How does a binder grip a surface where greasy methionines and a proline lie among asparagine, threonine, serine and histidine side chains? It has to cover the nonpolar groups without leaving polar ones buried and unpaired. That is the problem posed by this patch of strands and loops on copper resistance protein CopC, from an unclassified Alteromonas. Every structure and binding effect described here is computed, and none is measured.

The target sequence, possibly one domain of the protein: MAIVAGFSQQVLAHVSVTDTTPEDNAMLMASPENVSLTFSKASRVAKLTMKNSQGEKLETDFSPTKEAVVNFTLPISKLNPDTYTVDVTFFGEDGHKMKHSFSFMVH

The starting nanobody: QVKLQESGGGLVQPGESLTLSCAVSVRLSSILGVGWYRQAPGKQREMVASILISGSTYYLDSVKGRFTVSRDNTKNTVKLQMNSLKPEDTAIYYCNAVGIDDGKLRQYWGQGTQVTVSS

Modelled complex:
């Protein structure tokens, strides 16, 4: 009687950002009230920075999330017309560190 | 790579006019927006006027009605007509373009041109 050992292959599930507000490369006619990210799986957001076109960091009320979330939203103050870049560092539940960046213009 | 070259700055008296011009190294139809920023000594750079590929325009409140941004797709130039100039308009004026490069929003800057409105 032959015993066939099955092979199991663990697929590492990476978390990705599936949506942002503002959308990446958006050209907005008014300041957004918030920035947000949607993750493919619940993630902890550890860092978020927002910079203007001169590379200056904006002050925000960002705090790292206490628990993993699928949707992360940060209310922001009114932005002057400019181009902004948001850089986010987040962790999947397996502890893997990931980064995402998106940009938008306020007109 | 988009290159921008400003011209037309100078020294003028209050109430006079200047026209700034910016030569753009690519077709204007291939970029998302063009415009003008300014920076006075000790102040942050601010958007003064811009025009998007859609035709939508922006003007800073303090220049509205006095400044007009326009583009000429045939000559690949962007112009800023500045009328009724005030000492408060004294600044370095920078041409700016916004486009997509390698799937990312990118900004391009000229070297700047000085505008000085005296007395």
């Amino acid at each position: 009687m032959a015993i066939v050992a099955g092979f199991s292959q663990q697929v590492l599930a990476h978390v990705s950002v599936t949506d942002t507000t503002p959308e990446d490369n958006a050209m907005l006619m008014a300041s957004p009230e918030n920035v947000s990210l949607t993750f493919s799986k619940a993630s902890r957001v550890a860092k978020l920075t927002m910079k203007n076109s001169q590379g200056e960091k904006l002050e925000t009320d960002f705090s790292p999330t206490k628990e993993a979330v699928v949707n992360f939203t940060l209310p922001i103050s009114k932005l002057n017309p400019d181009t902004y870049t948001v850089d986010v560092t987040f962790f999947g539940e397996d502890g893997h560190k990931m980064k995402h960046s998106f940009s938008f213009m306020v007109h | 790579q988009v290159k921008l070259q400003e011209s037309g700055g100078g020294l003028v008296q209050p109430g006079e006019s200047l026209t700034l011009s910016c030569a753009v190294s690519v077709r204007l139809s291939s970029i998302l927006g063009v415009g003008w920023y300014r920076q006075a000594p000790g102040k942050q750079r601010e958007m003064v006027a811009s025009i998007l590929i859609s035709g939508s325009t922006y003007y800073l409140d303090s220049v509205k009605g006095r400044f007009t941004v326009s583009r000429d797709n045939t000559k690949n130039t962007v112009k800023l007509q500045m009328n009724s100039l005030k000492p408060e308009d004294t600044a370095i004026y920078y041409c700016n373009a916004v486009g997509i490069d390698d799937g990312k929003l990118r900004q391009y800057w000229g070297q700047g041109t000085q505008v000085t409105v005296s007395s």

Numbering is sequential along each chain, with no antibody scheme. Mutated residues always belong to the nanobody, and the partners they touch belong to CopC. Each variant is built on and compared with the incumbent, the best design so far.

What happens when CDR3 takes Val98 to Thr and Leu105 to Pro? Val98 rests on CopC's Met105, while Leu105 touches Asn25, Ser103 and Phe104 and makes a backbone hydrogen bond to Asn25. Predicted affinity falls sharply, and no reliable pose emerges. Proline lacks an amide hydrogen and restricts the backbone, so it may disrupt that bond.

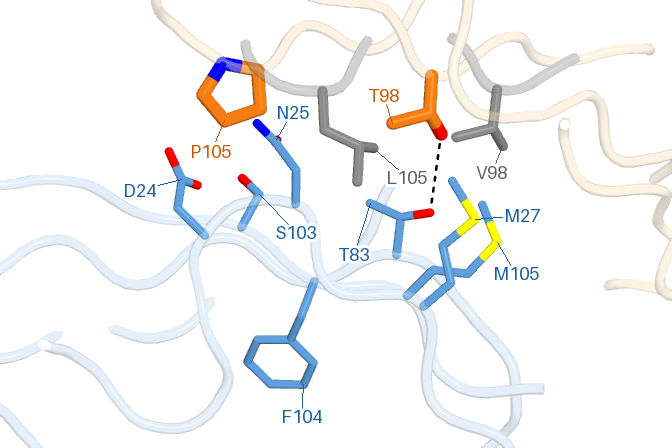
Leu105 to Pro and Val98 to Thr near CopC's Asn25, Phe104 and Met105, with old side chains gray, new ones orange and target residues blue. In every panel, a dashed line is a polar contact in that particular model; the text counts only contacts that most of the models share.

How do Ser50 to His in CDR2 and Gly99 to Asp in CDR3 fare? Ser50 hydrogen-bonds to CopC's His107, and Gly99 has no steady partner. The variant is predicted to bind more tightly and becomes the incumbent. His50 lies against Met105 and His107, while Asp99 makes no lasting contact. The nanobody's Met47 gains His107, and its Leu52 loses Met105. The ring plausibly fills space that serine cannot, though Asp99 could contribute indirectly.

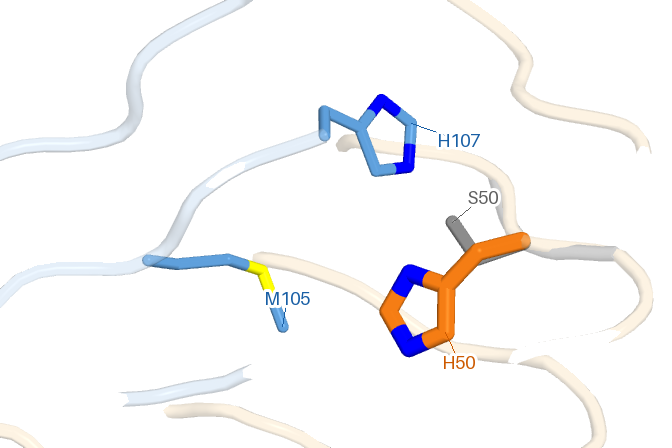
Ser50 to His beside CopC's Met105 and His107.

What follows from Thr57 to Pro with Leu105 to Val? Thr57, in CDR2, only grazes Met29 and His107. Leu105 now touches Thr83, Ser103 and Phe104 and still bonds to Asn25. Predicted binding is far weaker, with no trustworthy placement. Proline may distort CDR2, and valine has less reach than leucine.

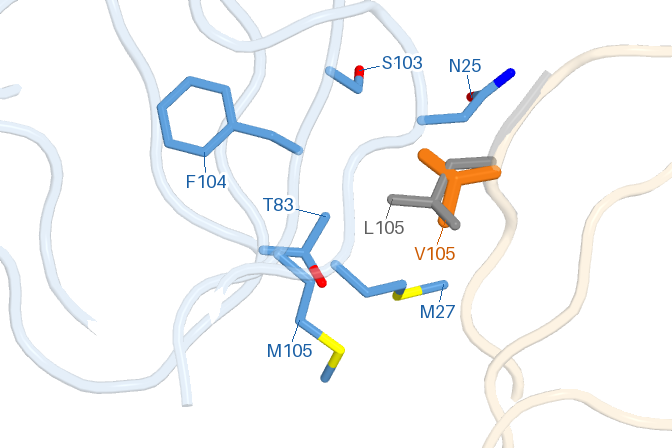
Leu105 to Val among CopC's Asn25, Thr83, Ser103 and Phe104.

Suppose the mutations are Thr57 to Ile and Tyr58 to Lys? Thr57 is peripheral, whereas Tyr58 leans on Pro81 and His107. Predicted affinity is about unchanged, so the incumbent stays. Ile57 brushes His107, and Lys58 keeps His107 but lets go of Pro81. The nanobody's Leu52 loses Met27, while His50 gains a backbone hydrogen bond to His107, which may offset the losses.

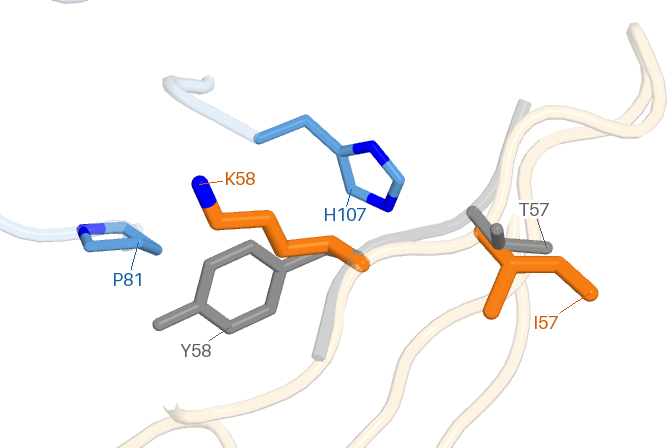
Tyr58 to Lys and Thr57 to Ile near CopC's Pro81 and His107.

What about Gly33 to Leu in CDR1 with Gln107 to Arg in CDR3? Gly33 has no steady contact, and Gln107 both touches and hydrogen-bonds to Thr83. The variant is predicted to bind much more weakly, and its position is uncertain. Leucine may crowd neighboring loops, or arginine may suit Thr83 less well than a neutral amide does.

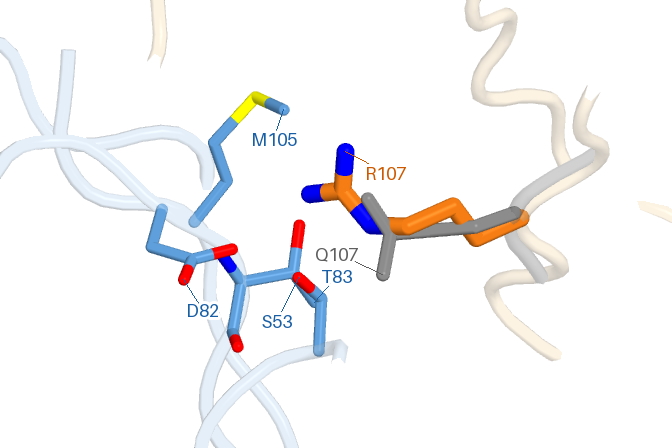
Gln107 to Arg, overlaid on the incumbent's pose, near CopC's Asp82 and Thr83.

How does CDR3 respond to Gly103 to Leu and Leu105 to Val? Both original residues make backbone hydrogen bonds to Asn25, and Leu105 also meets Thr83, Ser103 and Phe104. Predicted affinity falls. Both bonds survive, but Val105 retains only Ser103 as a packing partner. Elsewhere, His50 loses CopC's Met105 and Leu52 loses Met27. The shorter side chain probably covers too little, although replacing a flexible glycine may also cost something.

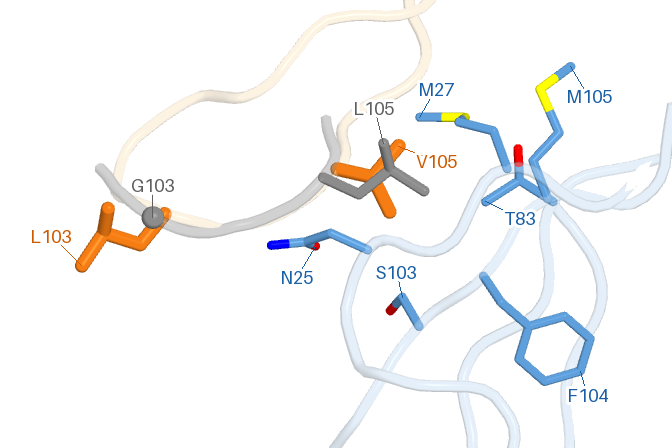
Leu105 to Val and Gly103 to Leu near CopC's Asn25, Ser103 and Phe104.

What if Gly33 to Leu is paired with His50 to Ser? Gly33 has no regular partner, while His50 sits against Met105 and His107. A large drop in affinity is predicted, without a dependable pose. The starting design docks with serine at 50, so suspicion falls on Leu33, which may simply not fit.

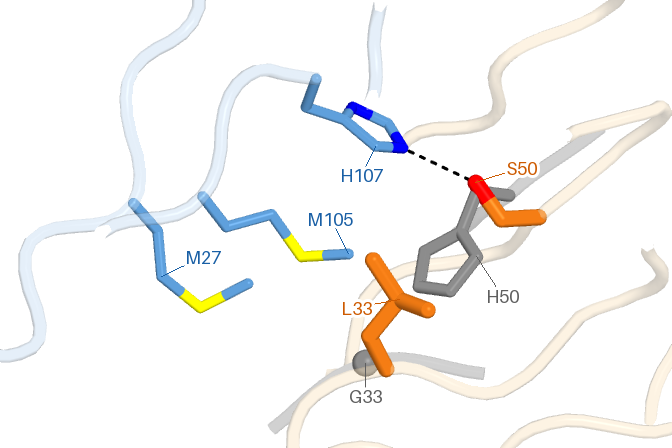
His50 to Ser and Gly33 to Leu near CopC's Met27, Met105 and His107.

Where do Lys104 to Asn and Leu105 to His lead? Lys104 skims Asn25 and Ser101, and Leu105 lies across Thr83, Ser103 and Phe104 while bonding to Asn25. Modelled binding weakens greatly, and the complex has no convincing arrangement. A flat, polar imidazole may be a poor substitute for leucine here.

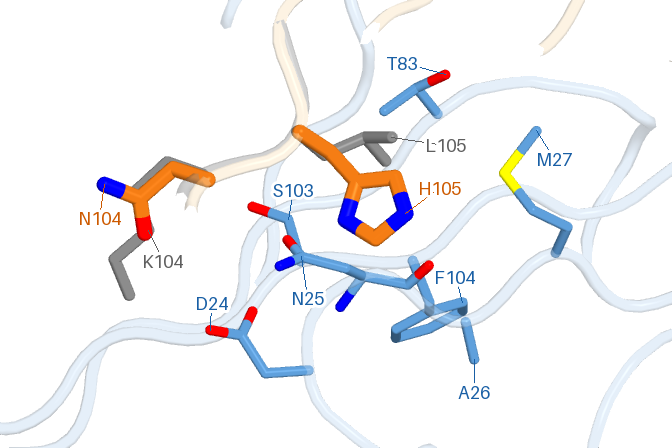
Leu105 to His and Lys104 to Asn, overlaid on the incumbent's pose, near CopC's Asn25, Ser103 and Phe104.

What is the effect of Leu52 to Val with Lys104 to Tyr? Leu52, in CDR2, spans Met27 and His107, while Lys104 has only glancing contacts with Asn25 and Ser101. Predicted affinity plunges, leaving the pose unresolved. Valine may be too short to reach both partners, though the bulky tyrosine could share the blame.

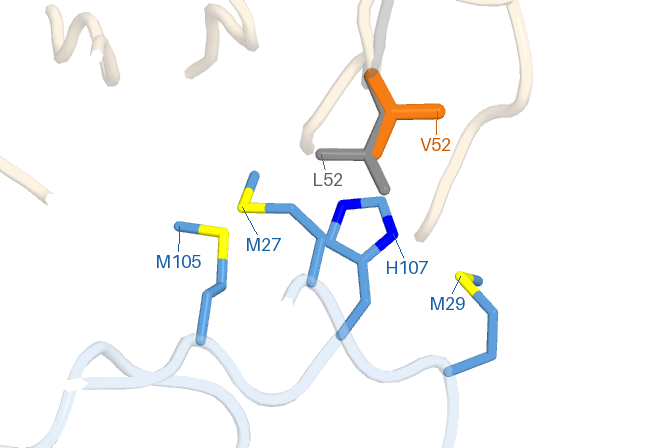
Leu52 to Val, overlaid on the incumbent's pose, near CopC's Met27 and His107.

How do Ile51 to Arg and Ser56 to Phe play out in CDR2? Ile51 has no steady contact, and Ser56 touches Met29. Predicted affinity rises, making this the incumbent. Phe56 reaches both Met29 and His107, Arg51 finds no consistent partner, and Leu52 loses Met27. The ring adds contact, but arginine might act by reshaping the loop, so neither can be credited alone.

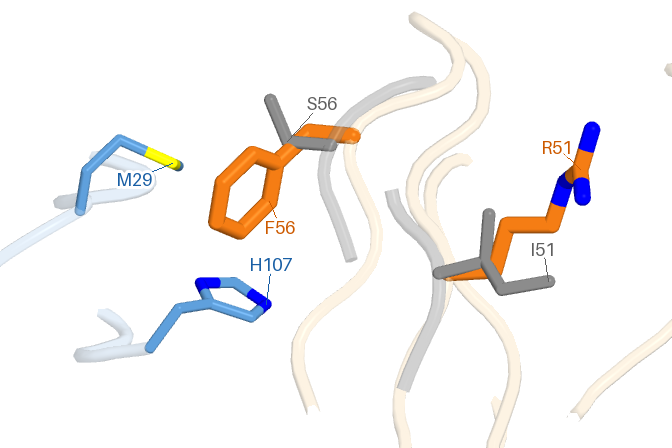
Ser56 to Phe and Ile51 to Arg near CopC's Met29 and His107.

What comes of Leu32 to Lys with Leu105 to Pro? Leu32, in CDR1, rests on Met27. Leu105 touches Ser103 and Phe104 and bonds to Asn25. The variant is predicted to bind far more weakly, with no settled pose. Proline at 105 is shared with an earlier steep decline, which again suggests a disturbed CDR3 backbone.

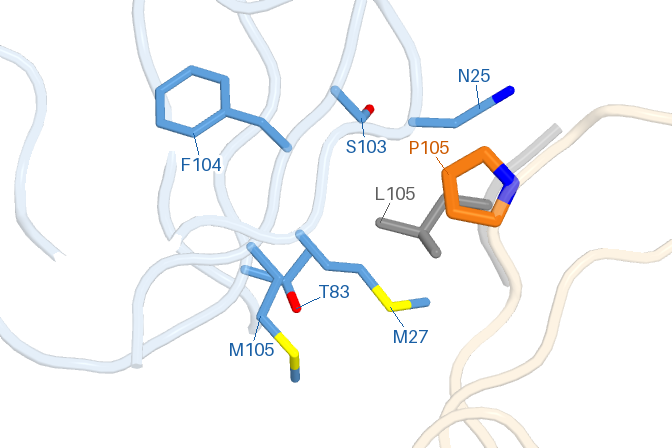
Leu105 to Pro near CopC's Asn25, Ser103 and Phe104.

And Tyr58 to Leu with Leu105 to Asn? Tyr58 covers Pro81 and His107, and Leu105 holds Asn25, Ser103 and Phe104. Computed affinity falls steeply, and no credible complex appears. An earlier variant loses Tyr58 with little effect, so the likelier cause is a polar amide replacing leucine's hydrocarbon.

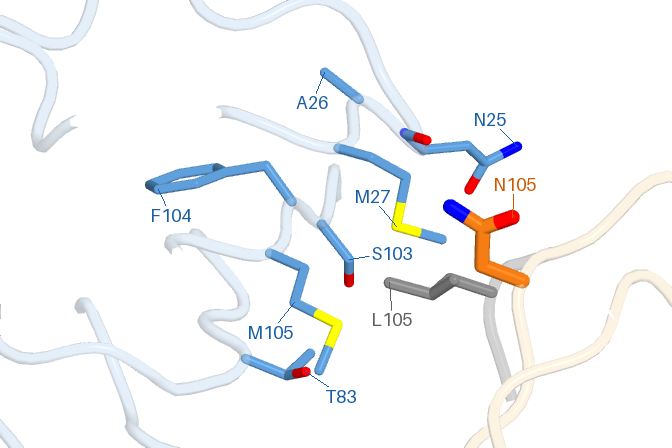
Leu105 to Asn, overlaid on the incumbent's pose, near CopC's Asn25, Ser103 and Phe104.

What do Leu52 to Lys and Tyr58 to Lys do together? Both original residues touch His107, and Tyr58 also meets Pro81. Much weaker binding is predicted, and the nanobody cannot be placed reliably. Lys58 is tolerated in another pairing, which points toward the charge at 52, or toward the two lysines crowding one histidine.

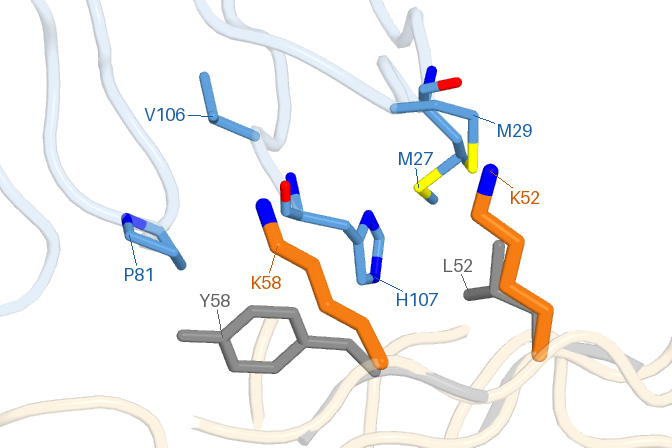
Leu52 to Lys and Tyr58 to Lys, overlaid on the incumbent's pose, near CopC's Met27, Pro81 and His107.

How does Leu32 to Lys fare alongside Phe56 to Ser? Leu32 touches Met27, and Phe56 lies against Met29 and His107. This variant is predicted to bind more tightly and takes over as incumbent. Lys32 keeps Met27, presumably through its hydrocarbon stem, and Ser56 keeps Met29. His50 gains a hydrogen bond to His107, Leu52 regains Met27, and Leu105 trades packing against Ser103 for Asn25. The interface may be settling better as a whole, and the ring at 56 appears dispensable.

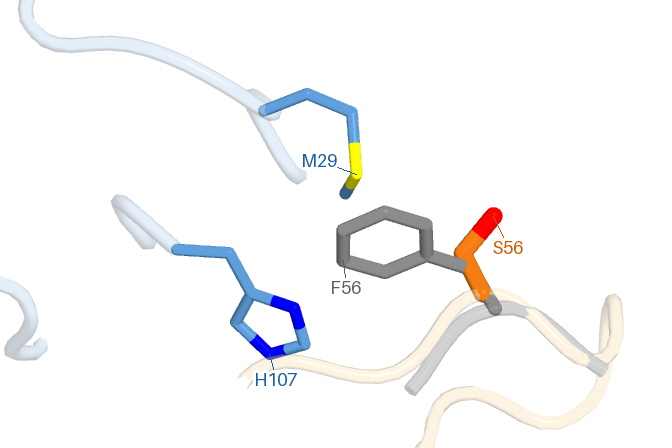
Phe56 to Ser beside CopC's Met29 and His107.

What results from Lys104 to His with Leu105 to Ser? Lys104 just brushes Asn25, while Leu105 bonds to Asn25 and nestles against it and Phe104. Predicted affinity drops a long way, and the pose is undetermined. Serine is probably too small and polar to replace that packing.

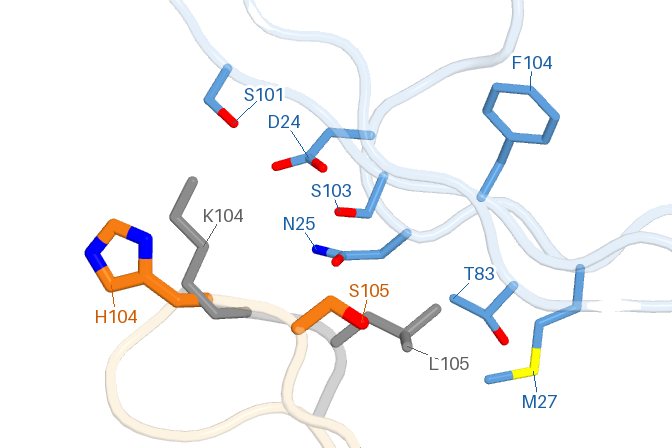
Leu105 to Ser and Lys104 to His near CopC's Asn25 and Phe104.

What if CDR2 takes His50 to Thr and Leu52 to Tyr? His50 touches Met105 and His107 and hydrogen-bonds to the latter, while Leu52 bridges Met27 and His107. The prediction is for far weaker binding, with no reliable docking. Threonine may leave a gap and tyrosine may overfill its space, but their effects cannot be separated.

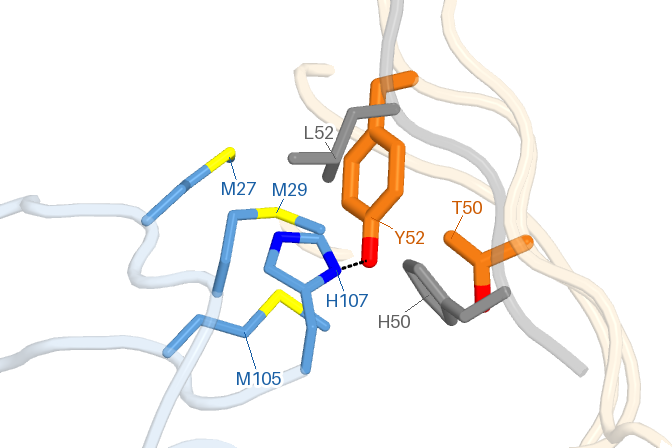
Leu52 to Tyr and His50 to Thr near CopC's Met27, Met105 and His107.

How do Val98 to Thr and Gln107 to Met compare with the incumbent? Val98 lies on Met105, and Gln107 touches and hydrogen-bonds to Thr83. The variant is predicted to bind more weakly. Thr98 keeps Met105, Met107 touches Ser53 and Thr83, and Leu105 gains Thr83. The added contacts may not repay the lost hydrogen bond, or the cost of a hydroxyl beside CopC's methionine.

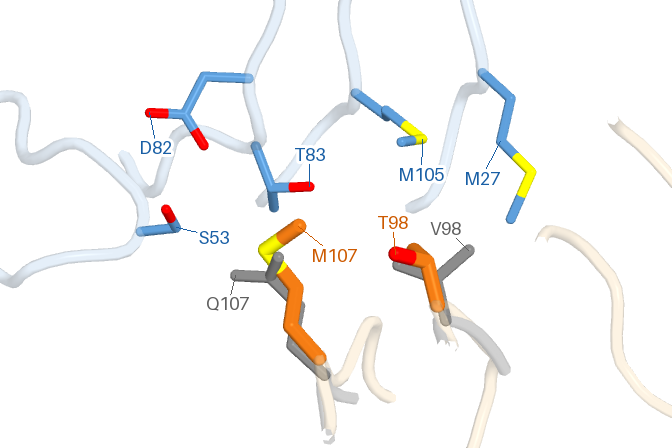
Gln107 to Met and Val98 to Thr near CopC's Ser53, Thr83 and Met105.

The best design overall carries Leu32 to Lys, Ser50 to His, Ile51 to Arg and Gly99 to Asp. It is predicted to bind far more tightly than the starting nanobody, although confidence in its interface is only moderate.

Its sequence: QVKLQESGGGLVQPGESLTLSCAVSVRLSSIKGVGWYRQAPGKQREMVAHRLISGSTYYLDSVKGRFTVSRDNTKNTVKLQMNSLKPEDTAIYYCNAVDIDDGKLRQYWGQGTQVTVSS

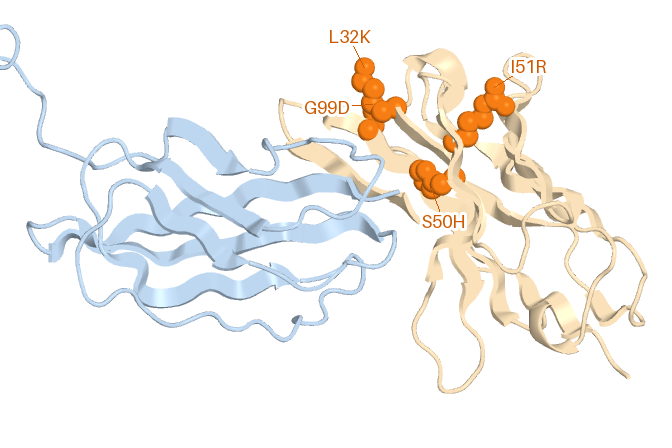
The whole final complex, with CopC pale blue, the nanobody pale orange and side chains that differ from the start as orange spheres.

So what does CopC want from a binder? The predictions favor leucine at nanobody position 105, against the target's Phe104, with backbone hydrogen bonds from 103 and 105 to Asn25. They favor histidine at 50 and leucine at 52, covering the target's Met27, Met105 and His107, along with valine at 98 on Met105 and glutamine at 107 bonded to Thr83. Positions 32, 56 and 58 look more forgiving, with lysine able to serve at 32 and 58 and serine sufficient at 56. Arg51 and Asp99 accompany predicted gains that no contact of their own explains.

The predictions disfavor shorter, polar or proline replacements at 105, valine, lysine or tyrosine at 52, bulk at 33, and possibly proline at 57. Because the mutations come in pairs, these preferences are inferences, and they are firmest for Leu105 and Leu52, where several different replacements point the same way.